# Mutating a minibinder against a PB1 domain-containing protein

The starting design was a 70-residue minibinder that sat against the β-strands of a PB1 domain-containing protein from Percomorphaceae, mainly through a short strand and its first helix.

Target sequence: MHTAGMLASNGSIMDLDSELVKIKAHYRGDMLIADLAATVNFVELREEVRKMCSVAKQQPITLKWIDDEGDPCTISSQMELEEAFRIYNRTKRSGLLLHVFPSIPERPGMPCPGEDSE

Starting binder: SNPVVERIPARNMSKEDALEFVEFNLKFYKKEGEIREFFKQFSKDNLKFLLEVLEDPEIKRILEEILKQQ

Co-folded model of the target and the binder:
Amino acid sequence: MHTAGMLASNGSIMDLDSELVKIKAHYRGDMLIADLAATVNFVELREEVRKMCSVAKQQPITLKWIDDEGDPCTISSQMELEEAFRIYNRTKRSGLLLHVFPSIPERPGMPCPGEDSE
Amino acid sequence: SNPVVERIPARNMSKEDALEFVEFNLKFYKKEGEIREFFKQFSKDNLKFLLEVLEDPEIKRILEEILKQQ
Repeated sequence: MHTAGMLASNGSIMDLDSELVKIKAHYRGDMLIADLAATVNFVELREEVRKMCSVAKQQPITLKWIDDEGDPCTISSQMELEEAFRIYNRTKRSGLLLHVFPSIPERPGMPCPGEDSE
Repeated sequence: SNPVVERIPARNMSKEDALEFVEFNLKFYKKEGEIREFFKQFSKDNLKFLLEVLEDPEIKRILEEILKQQ
């Protein structure tokens, strides 16, 4: 049952993954948009975003977003993803906008420590 | 397991969407060197488009310098 995603009690096996979340990933001046299962966890999300952006599997990526107070935030754990989804669902936005940064690990609230910044 | 992915380069966005996109990204960067590194990631065609639509003279100078380094 693809319209409702309902679990049918009449003996049919149904896909329980009926809701989607629209992920908008900004990478290198492109916006990449895909619908993912709303049940996606952080590890799955990071790997799907890596695939969307065609980033090498061994290349680390950092995911960042802006919360509803206008503050830049990093998503680096399941707990932080759940907070981002909670805010996203509350704000009725058309998708969760993520900024994808390859290679250099960064800490939230710190300037980029790359050689170009020093 | 591979969702359908739509790709929208900055040069194919509306002017309003492209400006919002740039303004949003610039919230992460305060220093000129950081801003320059952000824009170095863009393709040449995307940089040319942004140069036509942005109004901030300091940002435009940075874009022009990056394009000259191509």

None of these binders was made or tested; all structures and binding effects were computed.

On the binder's strand, E6 and I8 formed backbone hydrogen bonds with target I33 and M31, while R7 made a salt bridge with target D30. From the first helix, F21, F24, N25 and F28 covered a patch that included target H26, I66, L97 and H99. Each design below was built on the best one so far, the incumbent, and compared with it.

## E6→Y, K27→R and Q41→L

Binder E6 paired with the backbone of target I33, K27 lay against target I66, and Q41, in the second helix, touched target R28. With E6→Y, K27→R and Q41→L, predicted affinity decreased relative to the starting design, which remained the incumbent.

No reliable bound arrangement emerged. Tyrosine can make the same backbone bond as glutamate, so the old contacts offered no obvious cause.

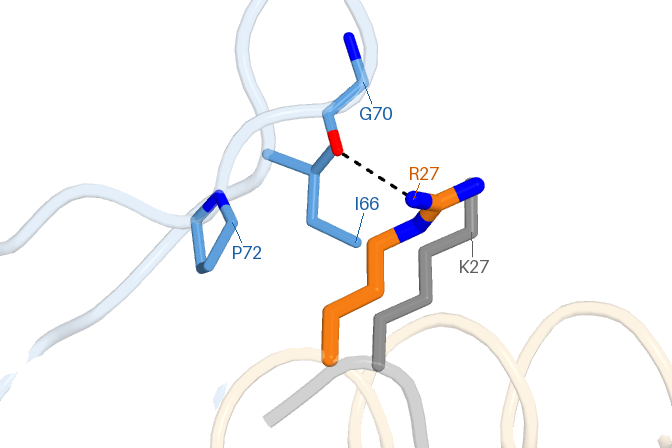
K27→R near target I66, G70 and P72, with the old side chain in gray, the new one in orange and target residues in blue. Only one of the repeated predictions is pictured each time, with dashes for its possible hydrogen bonds; the text goes by what most predictions agree on, which may be fewer bonds.

## I8→D, F24→N and F28→Y

Binder I8 paired with target M31 and touched target I33. F24 rested on target W65, I66, L97 and H99, and F28 on target K64, I66, P72 and H99. In the design with I8→D, F24→N and F28→Y, modelled binding was weaker than in the incumbent.

The binder's placement was uncertain. All three mutations made hydrophobic contact residues more polar, which probably made them costlier to bury.

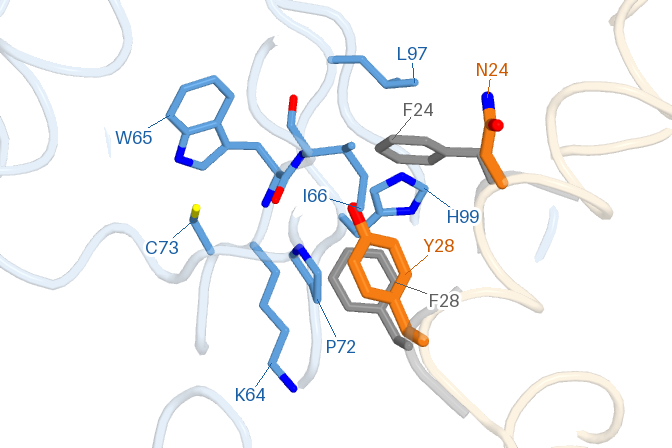
F28→Y and F24→N, overlaid on the earlier pose, near target K64, W65, I66, L97 and H99.

## A10→Y and G33→R

Binder A10, in the loop after the strand, only grazed target G29, and G33, in the second helix, had no lasting contact. According to the prediction, the design with A10→Y and G33→R bound far better than the incumbent and replaced it.

Y10 settled against target G29, while R33 reached target E118 and hydrogen-bonded to its backbone. Binder F21, F38 and F42 gained contacts with target L97, H99 and H26, respectively, though N25 lost its hydrogen bond to target H26. The larger side chains plausibly broadened the interface, but their contributions could not be separated.

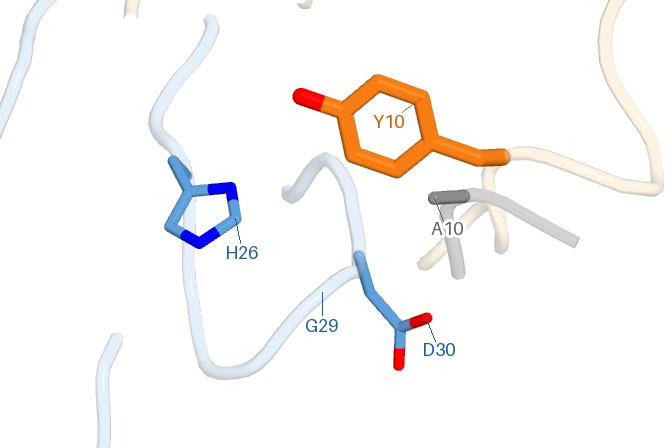
A10→Y beside target H26, G29 and D30.

## R7→Q, E20→L and E34→K

Binder R7 lay on target D30 and L32, forming a salt bridge with the former. E20, in the first helix, bridged to target R93, while E34 had no regular partner. When it came to R7→Q, E20→L and E34→K, predicted binding got much worse.

The design found no dependable pose. Removing the charges behind both salt bridges was a likely reason.

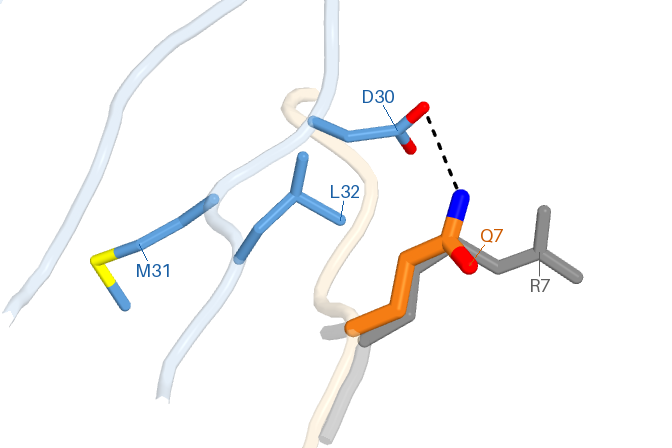
R7→Q beside target D30, M31 and L32.

## K27→R and I66→V

Binder K27 leaned on target I66, whereas the binder's own I66, in the fourth helix, made no consistent contact. With K27→R and I66→V, computed affinity increased relative to the incumbent, and both were carried forward.

R27 still touched target I66, V66 stayed out of the interface, and binder F38 lost its contact with target H99. Arginine's flat guanidinium group may have suited the surface, but the contacts did not explain the gain.

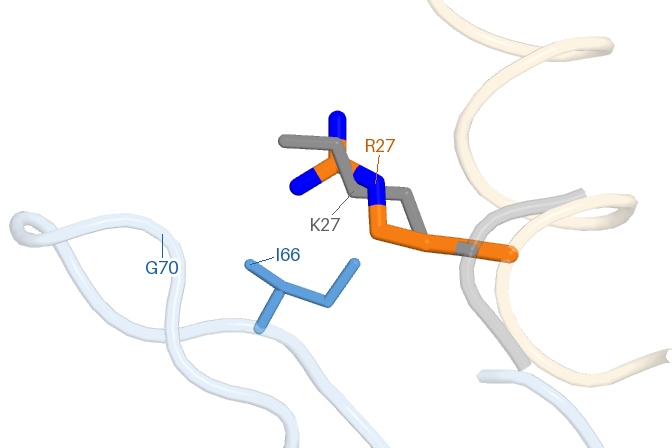
K27→R next to target I66 and G70.

## E6→V and F24→V

Binder E6 held the backbone of target I33, and F24 nestled among target W65, I66, L97, L98 and H99. In the design with E6→V and F24→V, predicted binding was far weaker than in the incumbent.

No trustworthy complex resulted. Valine generally suits strands, but it is less comfortable in helices and much shorter than phenylalanine, making position 24 the likelier suspect.

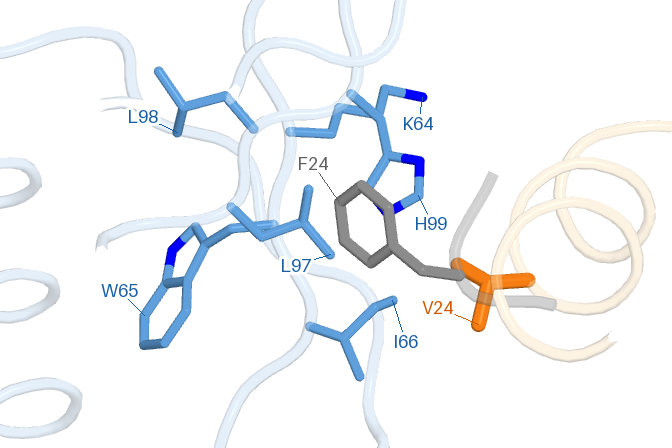
F24→V among target W65, I66, L97, L98 and H99.

## Y10→A, F21→K and K31→R

Binder Y10 touched target G29 and D30, and F21 covered target A25, H26, M31 and L97. Loop residue K31 had no stable contact. According to the prediction, the design with Y10→A, F21→K and K31→R bound better, and it became the incumbent.

K21 hydrogen-bonded to target H26 and the backbone of target R28 and D30, while A10 made a backbone bond with target G29. Binder E20 switched its salt bridge from target R93 to K24 and touched target L97, and D17 met target M31. Packing of I8 on target I33 and of N25 on target H99 was lost.

Lysine's flexible chain and terminal amine can reach exposed carbonyls in a turn, so the new polar network plausibly helped, although no mutation was tested alone.

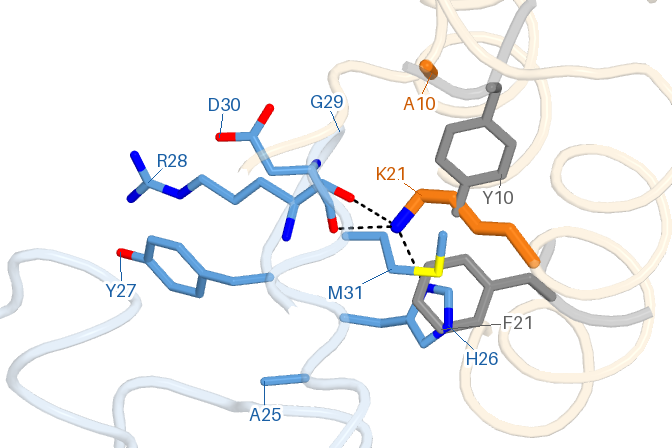
F21→K and Y10→A around the target segment from A25 to M31.

## K21→F and R27→K

Binder K21 engaged target H26 and the adjacent turn. R27 now lay on target I66 and P72 and hydrogen-bonded to the backbone of target G70. As for the reversions K21→F and R27→K, predicted binding got much worse.

The pose was unresolved, and lost hydrogen bonds were a reasonable guess at the cause. Both restored residues had served in earlier incumbents, so their effect apparently depended on the surrounding sequence.

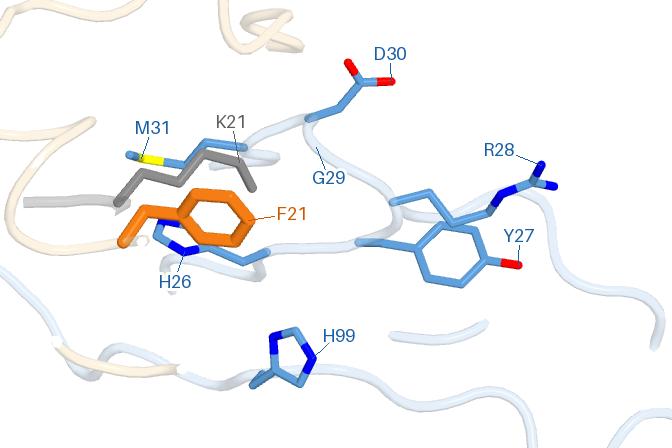
K21→F near target H26, R28, G29, D30 and H99.

## E6→Y and D17→E

Binder E6 paired with target I33, and D17, in the first helix, touched target M31. With E6→Y and D17→E, computed affinity fell sharply relative to the incumbent.

The binder could not be placed with confidence. The old contacts did not account for so large a drop, since one involved only backbone and the other position kept its charge.

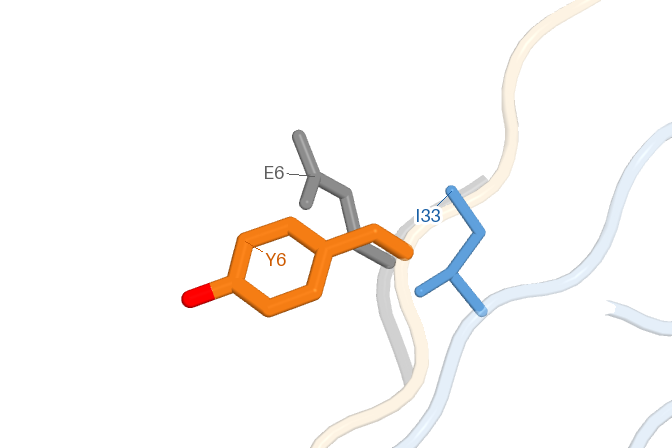
E6→Y beside target I33.

## M13→T and K21→D

Binder loop residue M13 rested on target M31, and K21 bonded to target H26, R28 and D30. In the design with M13→T and K21→D, modelled binding was much weaker than in the incumbent.

No clear binding mode appeared. Aspartate is short and cannot donate hydrogen bonds to carbonyls, and target D30 may have repelled it. Threonine also offered less hydrophobic reach than methionine.

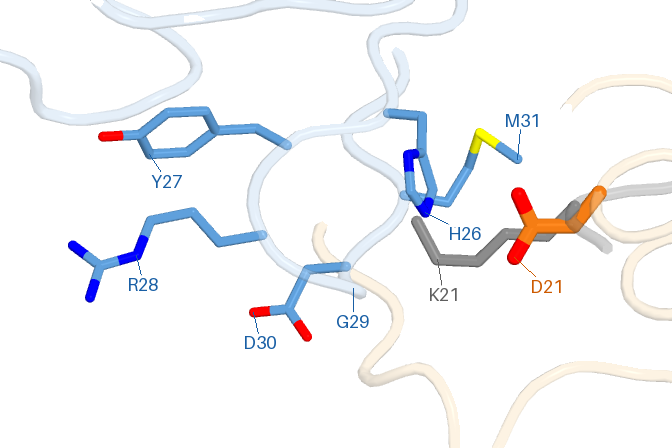
K21→D facing the target segment from H26 to M31.

## P9→E, E20→Q and F28→Y

Binder P9 skimmed target G29 and D30, E20 bridged to target K24 and touched target L97, and F28 sat on target K64, W65, I66 and H99. The prediction had the design with P9→E, E20→Q and F28→Y binding far worse than the incumbent.

Its contacts were too uncertain to read. Possible costs included a new negative charge near target D30, a lost salt bridge and a buried hydroxyl.

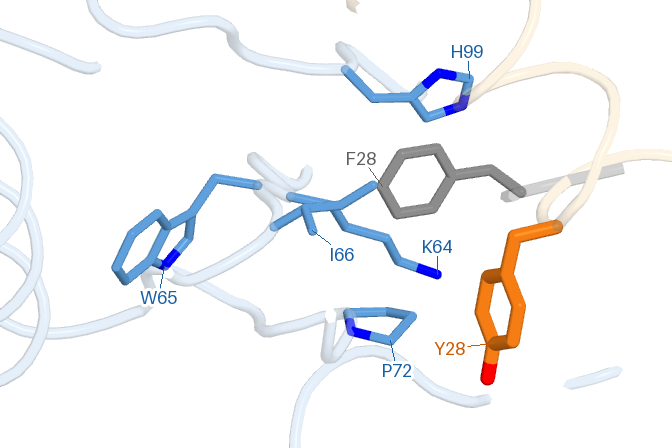
F28→Y, overlaid on the earlier pose, near target K64, W65, I66, P72 and H99.

## E6→Y, K21→F and R27→K

Binder E6 paired with target I33, K21 held target H26 and the turn, and R27 met target I66, G70 and P72. When it came to E6→Y, K21→F and R27→K, expected binding got much worse.

There was no convincing pose. The two reversions had already fared badly together, perhaps through lost hydrogen bonds, and tyrosine at position 6 did not rescue them.

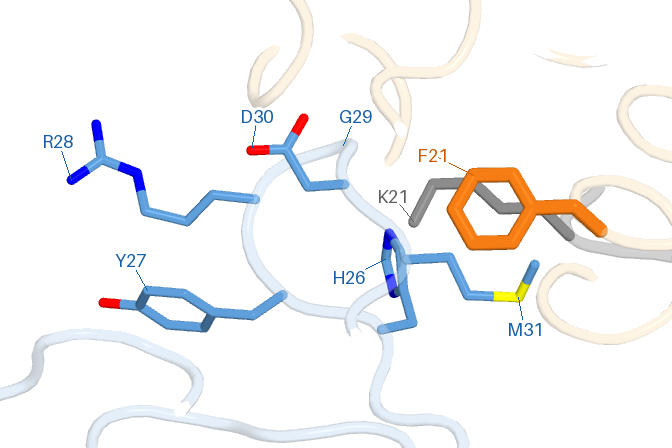
K21→F beside target H26, R28, G29, D30 and M31.

## I8→L, Y29→N and Q41→H

Binder I8 paired with and leaned on target M31, loop residue Y29 brushed target H99, and Q41 hydrogen-bonded to the backbone of target G29. With I8→L, Y29→N and Q41→H, predicted affinity dropped far below the incumbent's.

The complex was poorly defined. Leucine favors strands less than β-branched isoleucine does, and histidine may not have reproduced glutamine's bond, but neither explanation was isolated.

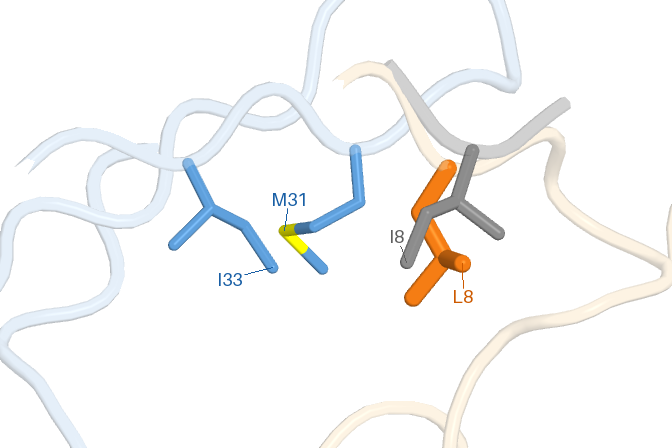
I8→L next to target M31 and I33.

## R7→K, I8→E and K21→E

Binder R7 bridged to target D30, I8 lay along target M31, and K21 bonded to target H26 and the turn. In the design with R7→K, I8→E and K21→E, computed binding was far weaker than in the incumbent.

No reliable placement was found. Lysine preserved the charge at position 7, but the glutamates probably sat badly near target D30 and the turn's carbonyls.

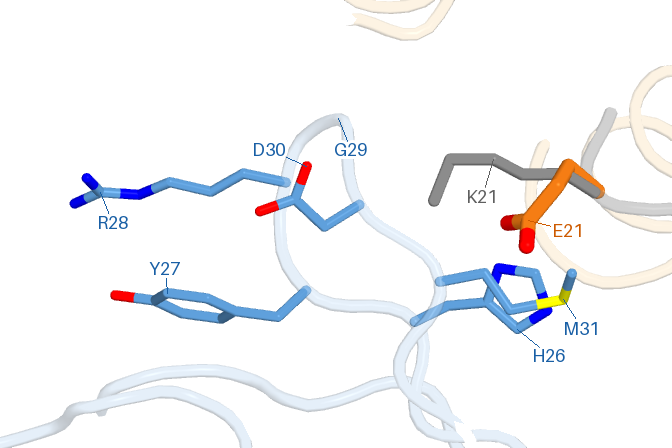
K21→E, overlaid on the earlier pose, facing target H26 through M31.

## E20→M and F24→Q

Binder E20 contacted target K24 and L97, while F24 spanned target H26, W65, I66, L97, L98 and H99. According to the prediction, the design with E20→M and F24→Q bound much worse than the incumbent.

M20 made no persistent contact, and Q24 only touched target I66 and hydrogen-bonded to target H99. Binder M13 and K21 picked up contacts, but A10 lost its backbone bond to target G29, and P3 and D17 let go of target E48 and M31. The new interactions apparently could not replace the salt bridge and broad aromatic packing.

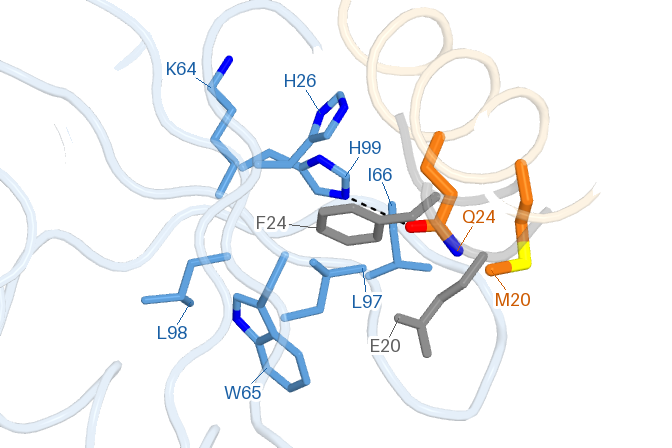
F24→Q and E20→M near target H26, W65, I66, L97 and H99.

## R7→L, M13→F and K21→Y

Binder R7 touched target D30 and L32, M13 met target M31, and K21 reached into the target's turn. As for R7→L, M13→F and K21→Y, modelled binding got much worse.

The binder's position remained in doubt. Leucine could not keep the salt bridge, and the added rings may have crowded a site that lysine had reached easily.

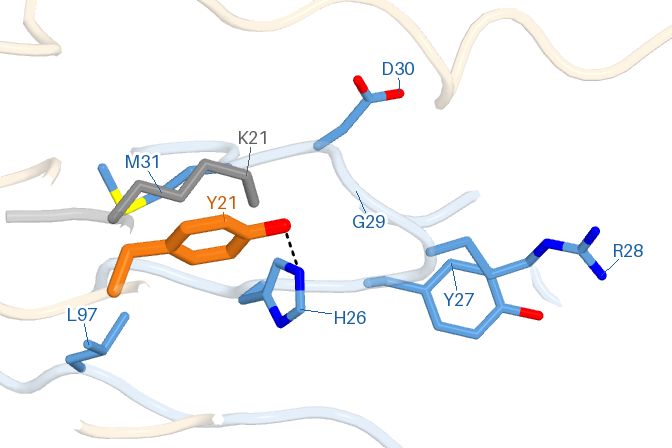
K21→Y near target H26, G29, D30, M31 and L97.

## R7→L and P9→I

On the binder's strand, R7 bridged to target D30 and lay on target L32, while P9 lightly touched target G29 and D30. With R7→L and P9→I, predicted affinity decreased greatly relative to the incumbent.

No credible pose came out. Losing the charge partner for target D30 was a plausible cause, though replacing proline may also have loosened the backbone.

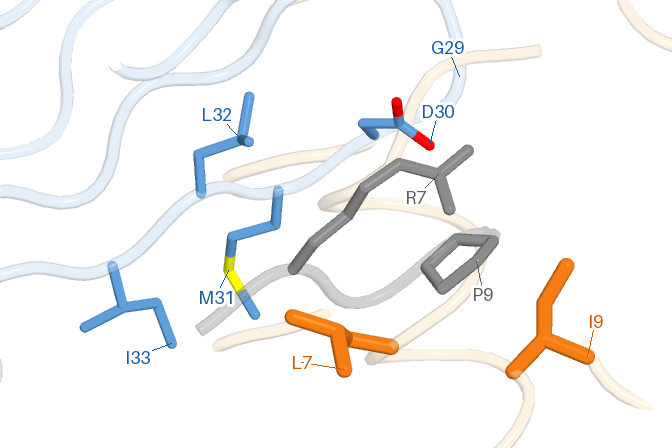
R7→L and P9→I, overlaid on the earlier pose, along target G29 through I33.

## What this target wants from a binder

The best design overall came from the Y10→A, F21→K and K31→R step. It differed from the start by F21→K, K27→R, K31→R, G33→R and I66→V, and was predicted to bind far better, with a confidently modelled interface.

Final binder: SNPVVERIPARNMSKEDALEKVEFNLRFYKREREIREFFKQFSKDNLKFLLEVLEDPEIKRILEEVLKQQ

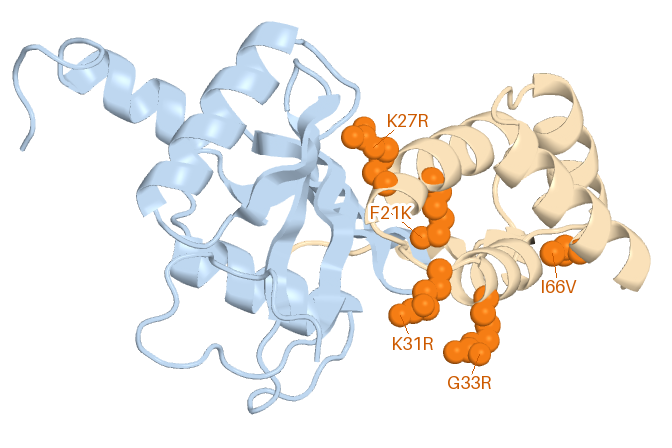
The final complex, with the target in pale blue, the binder in pale orange and side chains changed from the start as orange spheres.

The predictions favored a binder strand whose positions 6 and 8 paired with the backbone of target I33 and M31, with hydrophobic V5 against target L32 and M52 and arginine at 7 opposite target D30. At the target's turn, they favored hydrogen bonds from lysine at 21, glutamine at 41 and the backbone of alanine at 10.

Along the first helix, they favored phenylalanines at 24 and 28 over target W65, I66 and H99. Polar residues bordered that core: E20 for target K24, N25 for target H26 and H99, and R27 for the backbone of target G70.

The changes to avoid, by the same predictions, were acidic residues at 8 or 21, smaller or polar residues at 24, tyrosine at 28, and replacement of E6 or R7. Because every design combined mutations, these preferences were inferred from groups of changes.